Researcher: This site on a RelE/ParE family toxin, from a type II toxin-antitoxin system, mixes hydrophobic side chains with acidic ones on a largely helical surface. How does a nanobody cover the greasy parts while satisfying the charges beside them?

The target is: MKYKLTITERAEELLDHILNYIVNQLKNPQAASNLMNEIEHIFDNLECSPEMYAYSEDIFLKSREYRKVVVPHYDYVIIFRIDDDSRTVYIVGFFHDLELYKNKL

The starting nanobody is: QLQLQESGPGLVKPSETLSLTCTVSGLIALFFLSVWGWIRQPPGKGLEWIGHIDPHGTTKYNPSLENRVTISVDTSKNQFSLKLSSVTAADTAVYYCARGSRSHRHEAEPYFDYRGQGTLVTVSS

Backbone model:
Amino acid sequence: MKYKLTITERAEELLDHILNYIVNQLKNPQAASNLMNEIEHIFDNLECSPEMYAYSEDIFLKSREYRKVVVPHYDYVIIFRIDDDSRTVYIVGFFHDLELYKNKL
Amino acid sequence: QLQLQESGPGLVKPSETLSLTCTVSGLIALFFLSVWGWIRQPPGKGLEWIGHIDPHGTTKYNPSLENRVTISVDTSKNQFSLKLSSVTAADTAVYYCARGSRSHRHEAEPYFDYRGQGTLVTVSS
């Protein structure tokens, strides 16, 4: 049984900010494509077994039952929550590690 | 905001290849989170799904067209394209590029929630 995966409007904007930086500032469209390959693999895992990823260690995020997954080979994390009643995974954010500090303070 | 713009020749000779490009404007993230499709409407007929592609190059084609259709994607330009070979007058139609959610990437005929304005392609001597 698969979960439905929904990406919030805010999460889409956060991902776009990351990809835009890589493509347009770093001039590295291959790195953006590689990052998206890893993210899509994580999405496939989330659709099948979203509970395999732990709750966030951040006190604020954990209190909202947000979980995180680190994107392999990159300094980015995906923040999501599971709605078991609707069998839906909500992708709520994409962050670089340094941005998570700002969100806590 | 998402915008799709079809481009290509409006007149194609029989037996030649119809070639269209769709330029996607909007969030770069949306390009990667979508499947990109081609549909057409022949004069006086309903919409016909041609095929779709995901950003990694995986395609699904309408079985009635699959031996003549190639859809490709260029993620560096936010574009995807259609080539339809060996055209006849039956291929005269308004051609639309369209967007669907990545959740439909494996479906034979996905739901498309947004499409371009369309471009008429006439196959004529």

Modeller: We can compare swaps, numbering each chain sequentially rather than by an antibody scheme. All structures and binding effects here are computed predictions, not measurements.

At the start, the binder's CDR1 lies against target I7, E12, L15, D16, L19, N20 and M36. Its CDR2 meets target E40, and its CDR3 reaches F43, D44 and E47.

Researcher: Binder R102, in CDR3, rests against target F43 and forms salt bridges with D44 and E47. What does R102F do?

Modeller: Predicted affinity is about the same, so the start remains the reference, our best design so far. The ring lies against target E40 and F43, and that packing may offset the lost salt bridges.

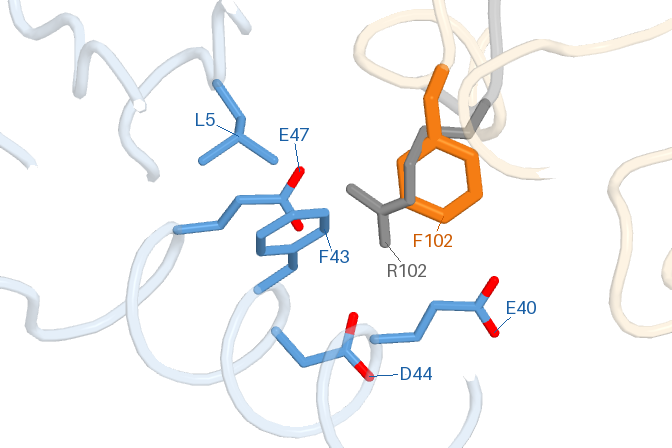
R102F near target E40, F43, D44 and E47, with the old side chain gray, the new one orange and target residues blue. In every panel, a dashed line is a polar contact in that particular model; the text follows the consensus of the predictions, so the two can differ.

Researcher: In CDR1, binder F32 touches target M36. How does F32Y fare?

Modeller: It is expected to enhance affinity and becomes the reference. Tyrosine keeps target M36 and adds L19 and S33, suggesting that the longer aromatic side chain fills this surface better.

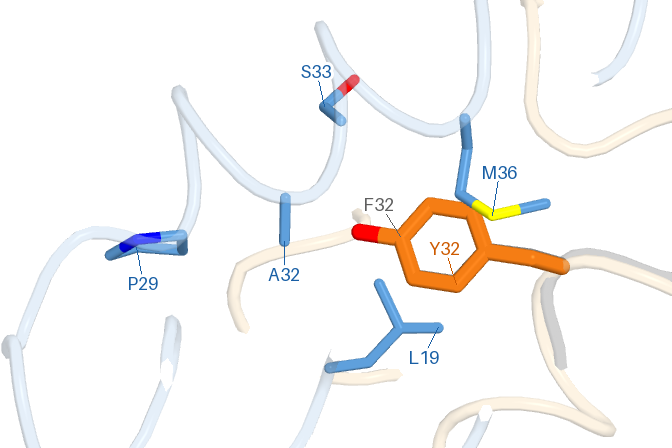
F32Y beside target L19, S33 and M36.

Researcher: In this reference, binder R102 pairs with target E40 as well as D44 and E47, and still touches F43. What about R102N?

Modeller: A large drop in affinity is predicted, so arginine stays. The nanobody has no reliably modelled placement, leaving no new contacts to interpret. A short, neutral asparagine is probably a poor match for the acidic cluster.

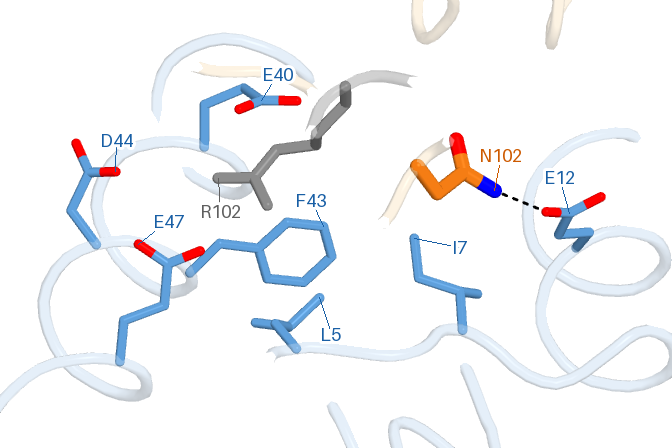
R102N with target E40, F43, D44 and E47.

Researcher: And R102Y, replacing the same arginine between those acids and target F43?

Modeller: That swap is expected to reduce affinity and is set aside. Tyrosine contacts target E40 and F43 without salt bridges. Binder H56 gains a hydrogen bond to target E40, while binder Y32 loses target S33. Phenylalanine was tolerated earlier, but an aromatic replacement may cost more now that arginine also reaches E40.

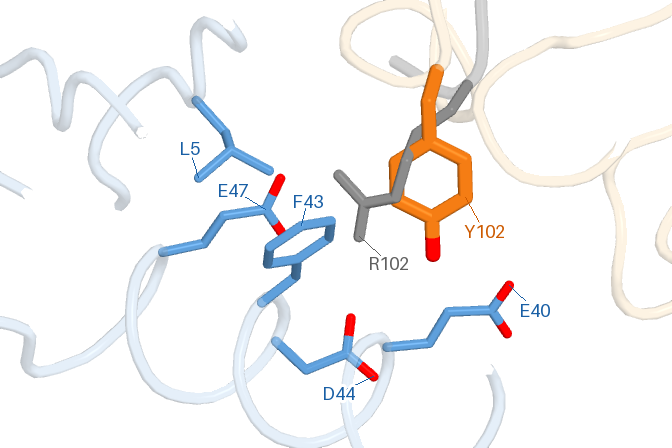
R102Y among target E40, F43, D44 and E47.

Researcher: R102K keeps the charge that arginine presents to target E40, D44 and E47. What happens?

Modeller: Predicted affinity falls sharply, and the reference stands. Lysine holds only target E40. Charge alone seems insufficient, perhaps because arginine's broad, flat guanidinium group can span neighbouring carboxylates as lysine's amine cannot.

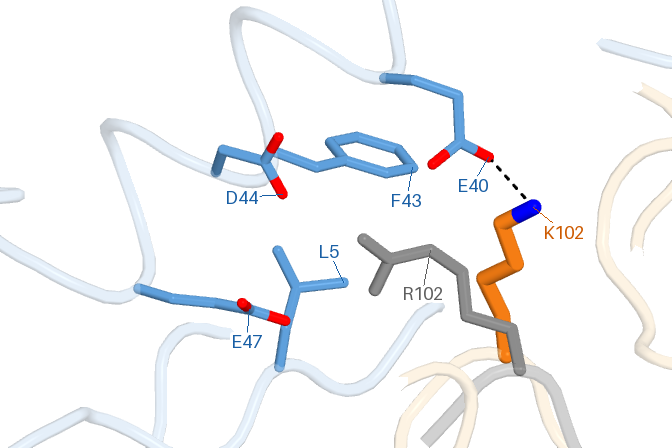
R102K alongside target E40, F43, D44 and E47.

Researcher: Binder Y32 lies against target L19, S33 and M36. What comes of Y32I?

Modeller: It is expected to reduce affinity greatly, so tyrosine is retained. No dependable binding arrangement emerges. A short, branched side chain presumably cannot replace the broad face of a ring.

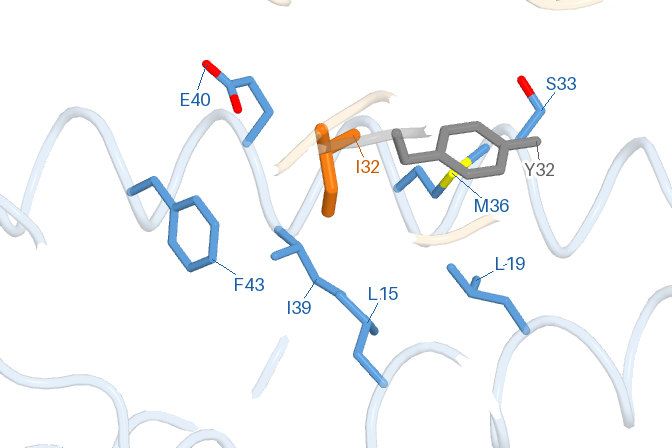
Y32I with target residues including L19, S33 and M36.

Researcher: Binder L30, in CDR1, has no consistent contact with the target. What does a round with L30E show?

Modeller: This swap is expected to enhance affinity, and it joins F32Y in the reference. The glutamate sits near target E12, a like charge, and binder Y32 loses its contact with target L19. These contacts do not explain the gain.

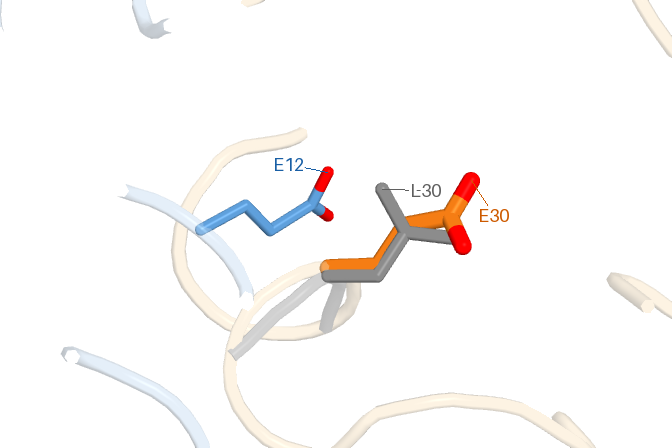
L30E next to target E12.

Researcher: With binder E30 in place, R102 still meets target E40, F43, D44 and E47. How does R102S compare?

Modeller: Much weaker binding is predicted, and the swap is dropped. Serine makes no lasting target contact, probably because it is too short and carries no charge. Binder Y32 picks up target L19 and A32, and binder H56 hydrogen-bonds to target S33, apparently without making up the loss.

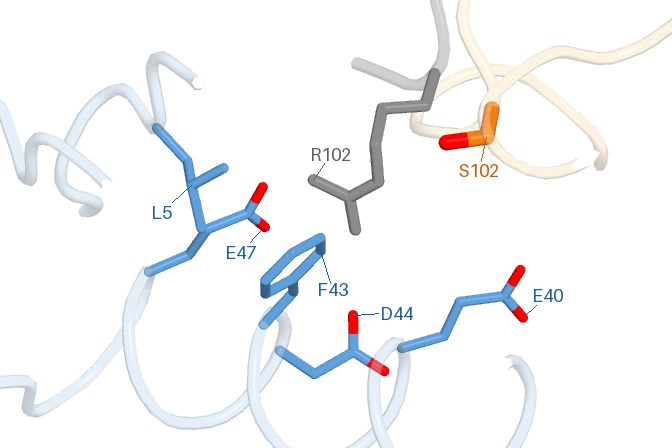
R102S shown with target E40, F43, D44 and E47.

Researcher: Another CDR3 arginine, R105, also forms salt bridges with target E40, D44 and E47. What about R105K?

Modeller: Expected affinity is essentially unchanged, and the reference keeps R105. Lysine pairs with target E40 and D44, though not E47. This position may mainly need positive charge, with less dependence on shape than binder position 102.

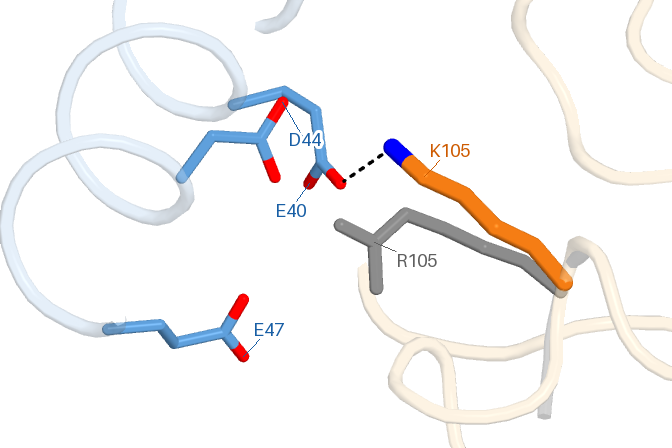
R105K near target E40, D44 and E47.

Researcher: Suppose R102Y is made in the current reference, where arginine engages those same acids and target F43?

Modeller: Here it is expected to reduce affinity severely, so it is not kept. The nanobody docks differently, with Y102 touching target E99 and making a backbone-to-backbone hydrogen bond with target H96. The shift suggests that arginine helps fix the binder's orientation.

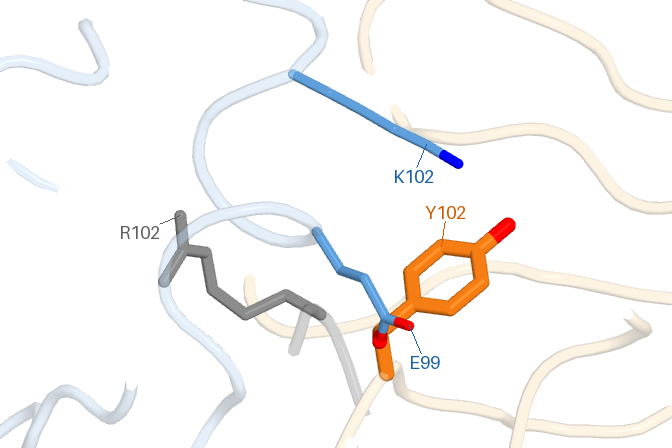
R102Y with target E99 and K102, the old binder laid onto the new pose.

Researcher: In CDR2, binder H56 currently leans on target M36 and N37. What is the effect of H56K?

Modeller: Modelled affinity stays roughly level, and histidine remains. Lysine lies against target E40 without forming a salt bridge, so it may simply trade one modest contact area for another.

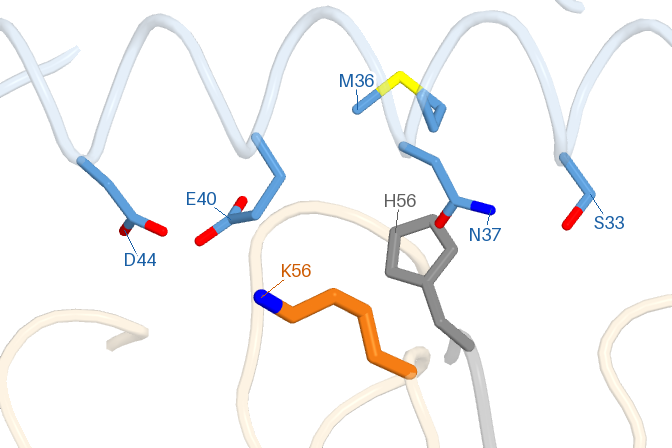
H56K beside target M36, N37 and E40.

Researcher: Binder I28, in CDR1, touches target L19 and N20, and its backbone hydrogen-bonds to D16. How does I28V do?

Modeller: The swap is expected to reduce affinity, so isoleucine stays. Valine keeps the same partners, but binder R102 loses its salt bridge to target E40. Meanwhile binder H56 gains a hydrogen bond to that glutamate, and binder Y32 adds target L19 and A32. The smaller side chain may fit less snugly and shift the interface, though the contacts leave the cause uncertain.

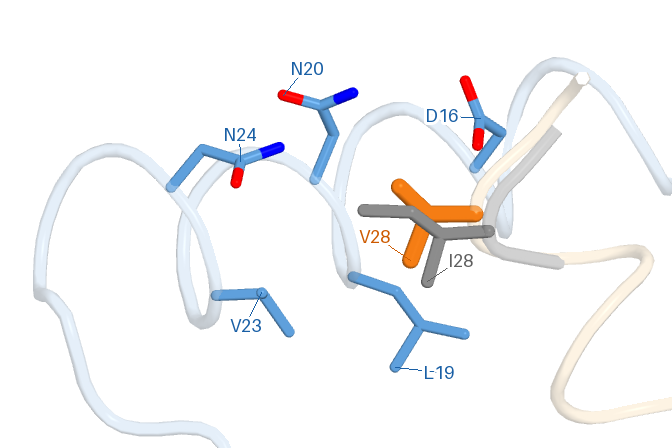
I28V with target D16, L19, N20 and V23.

Researcher: Binder Y32 sits against target S33 and M36 in the reference. What follows from Y32W?

Modeller: Tryptophan is expected to enhance affinity, and it is carried forward with L30E. It touches the same target residues, while binder D54 comes close to the like charge of target E40. The larger ring plausibly covers S33 and M36 more fully.

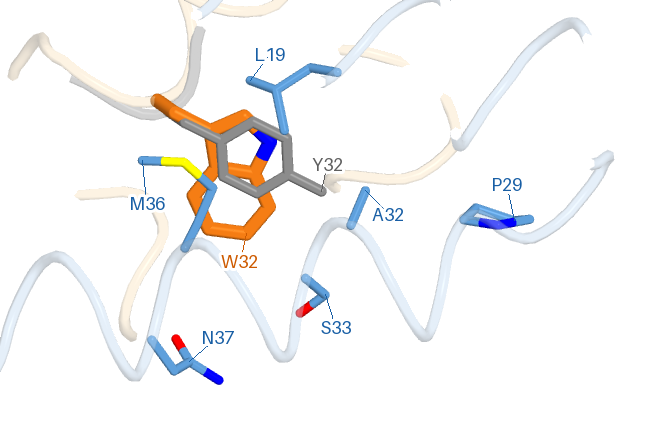
Y32W near target S33, M36 and N37.

Researcher: Alongside W32, binder R102 still bridges target E40, D44 and E47 and contacts F43. What does R102K do in this round?

Modeller: The prediction is a steep loss of affinity, leaving the reference as it is. Lysine finds no stable partner, and binder R105 loses its bridge to target E47. Binder H56 gains a hydrogen bond to target E40, and binder D54 is no longer near that acid. Again, arginine's reach and shape appear to matter.

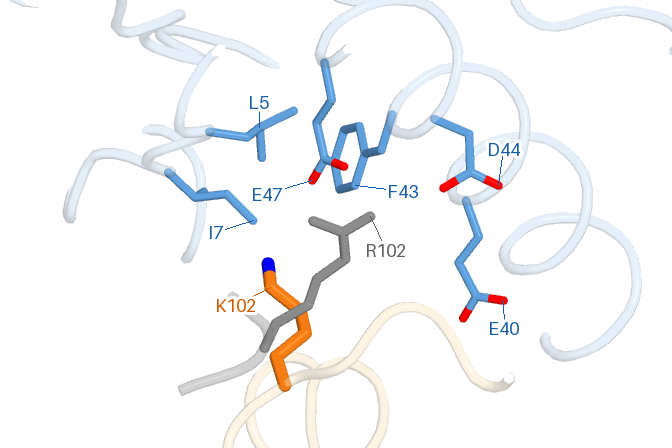
R102K among target E40, F43, D44 and E47.

Researcher: And W32F, at the binder position covering target S33 and M36?

Modeller: It is expected to reduce affinity, so tryptophan is kept. Phenylalanine touches both residues, and the close approach of binder D54 to target E40 disappears. Ring size is the likely difference, consistent with the predicted gains from phenylalanine to tyrosine to tryptophan.

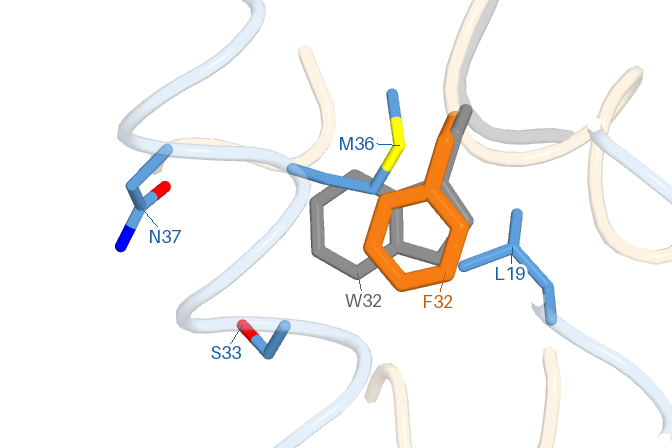
W32F beside target L19, S33, M36 and N37.

Researcher: Binder H56 now contacts target M36 and E40 and hydrogen-bonds to N37. How does H56R turn out?

Modeller: Lower affinity is expected, and the swap is not adopted. Arginine touches target E40 and forms a salt bridge with D44, but gives up M36 and N37. Binder R102 gains packing against target E40, while binder D54 is no longer close to it. Since lysine was tolerated in an earlier reference, the cost may lie in arginine's bulk or in losing the hydrogen bond histidine now makes.

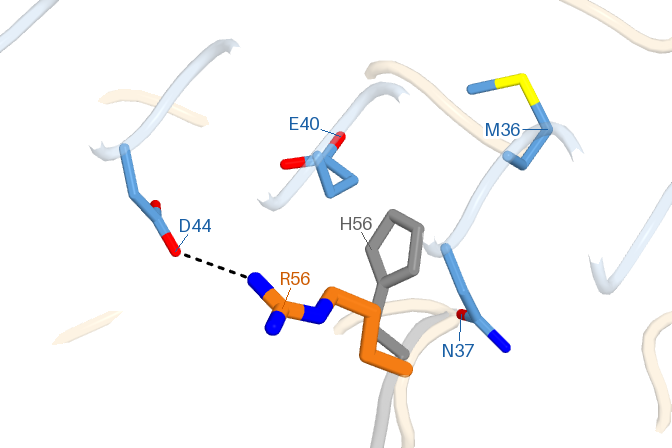
H56R with target M36, N37, E40 and D44.

Researcher: Which design comes out best overall?

Modeller: The one carrying L30E+F32W relative to the start. Together these swaps are expected to enhance affinity greatly, and the interface is predicted with confidence.

Its sequence is: QLQLQESGPGLVKPSETLSLTCTVSGLIAEFWLSVWGWIRQPPGKGLEWIGHIDPHGTTKYNPSLENRVTISVDTSKNQFSLKLSSVTAADTAVYYCARGSRSHRHEAEPYFDYRGQGTLVTVSS

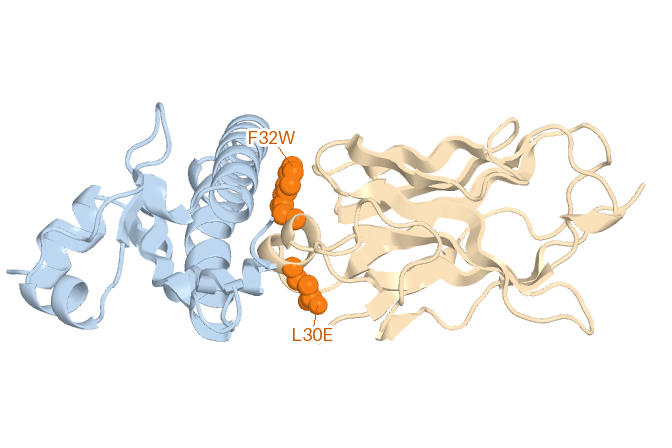
The whole final complex, with the target pale blue, the binder pale orange and the side chains that differ from the start as orange spheres.

Researcher: So what does this target want from a binder?

Modeller: The predictions favor hydrophobic packing from CDR1 and positive charge from CDR3. Binder position 32 does best with a large aromatic over target S33 and M36, preferably tryptophan. Isoleucine is preferred to valine at binder position 28, against target L19, N20 and V23. The backbones of binder I28 and A29 hydrogen-bond to target D16, and binder L33 covers target I7, E12 and L15, although A29 and L33 are never varied. Glutamate is favored over leucine at binder position 30, for reasons the contacts leave open.

Facing target E40, F43, D44 and E47, the predictions favor arginine at binder position 102, while position 105 accepts arginine or lysine. In CDR2, histidine at 56 suits target M36, N37 and E40.

They disfavor isoleucine at binder position 32, arginine at 56, and lysine, tyrosine or small polar residues at 102. Phenylalanine at 102 breaks even in the starting design, but that tolerance should not be assumed once other positions change.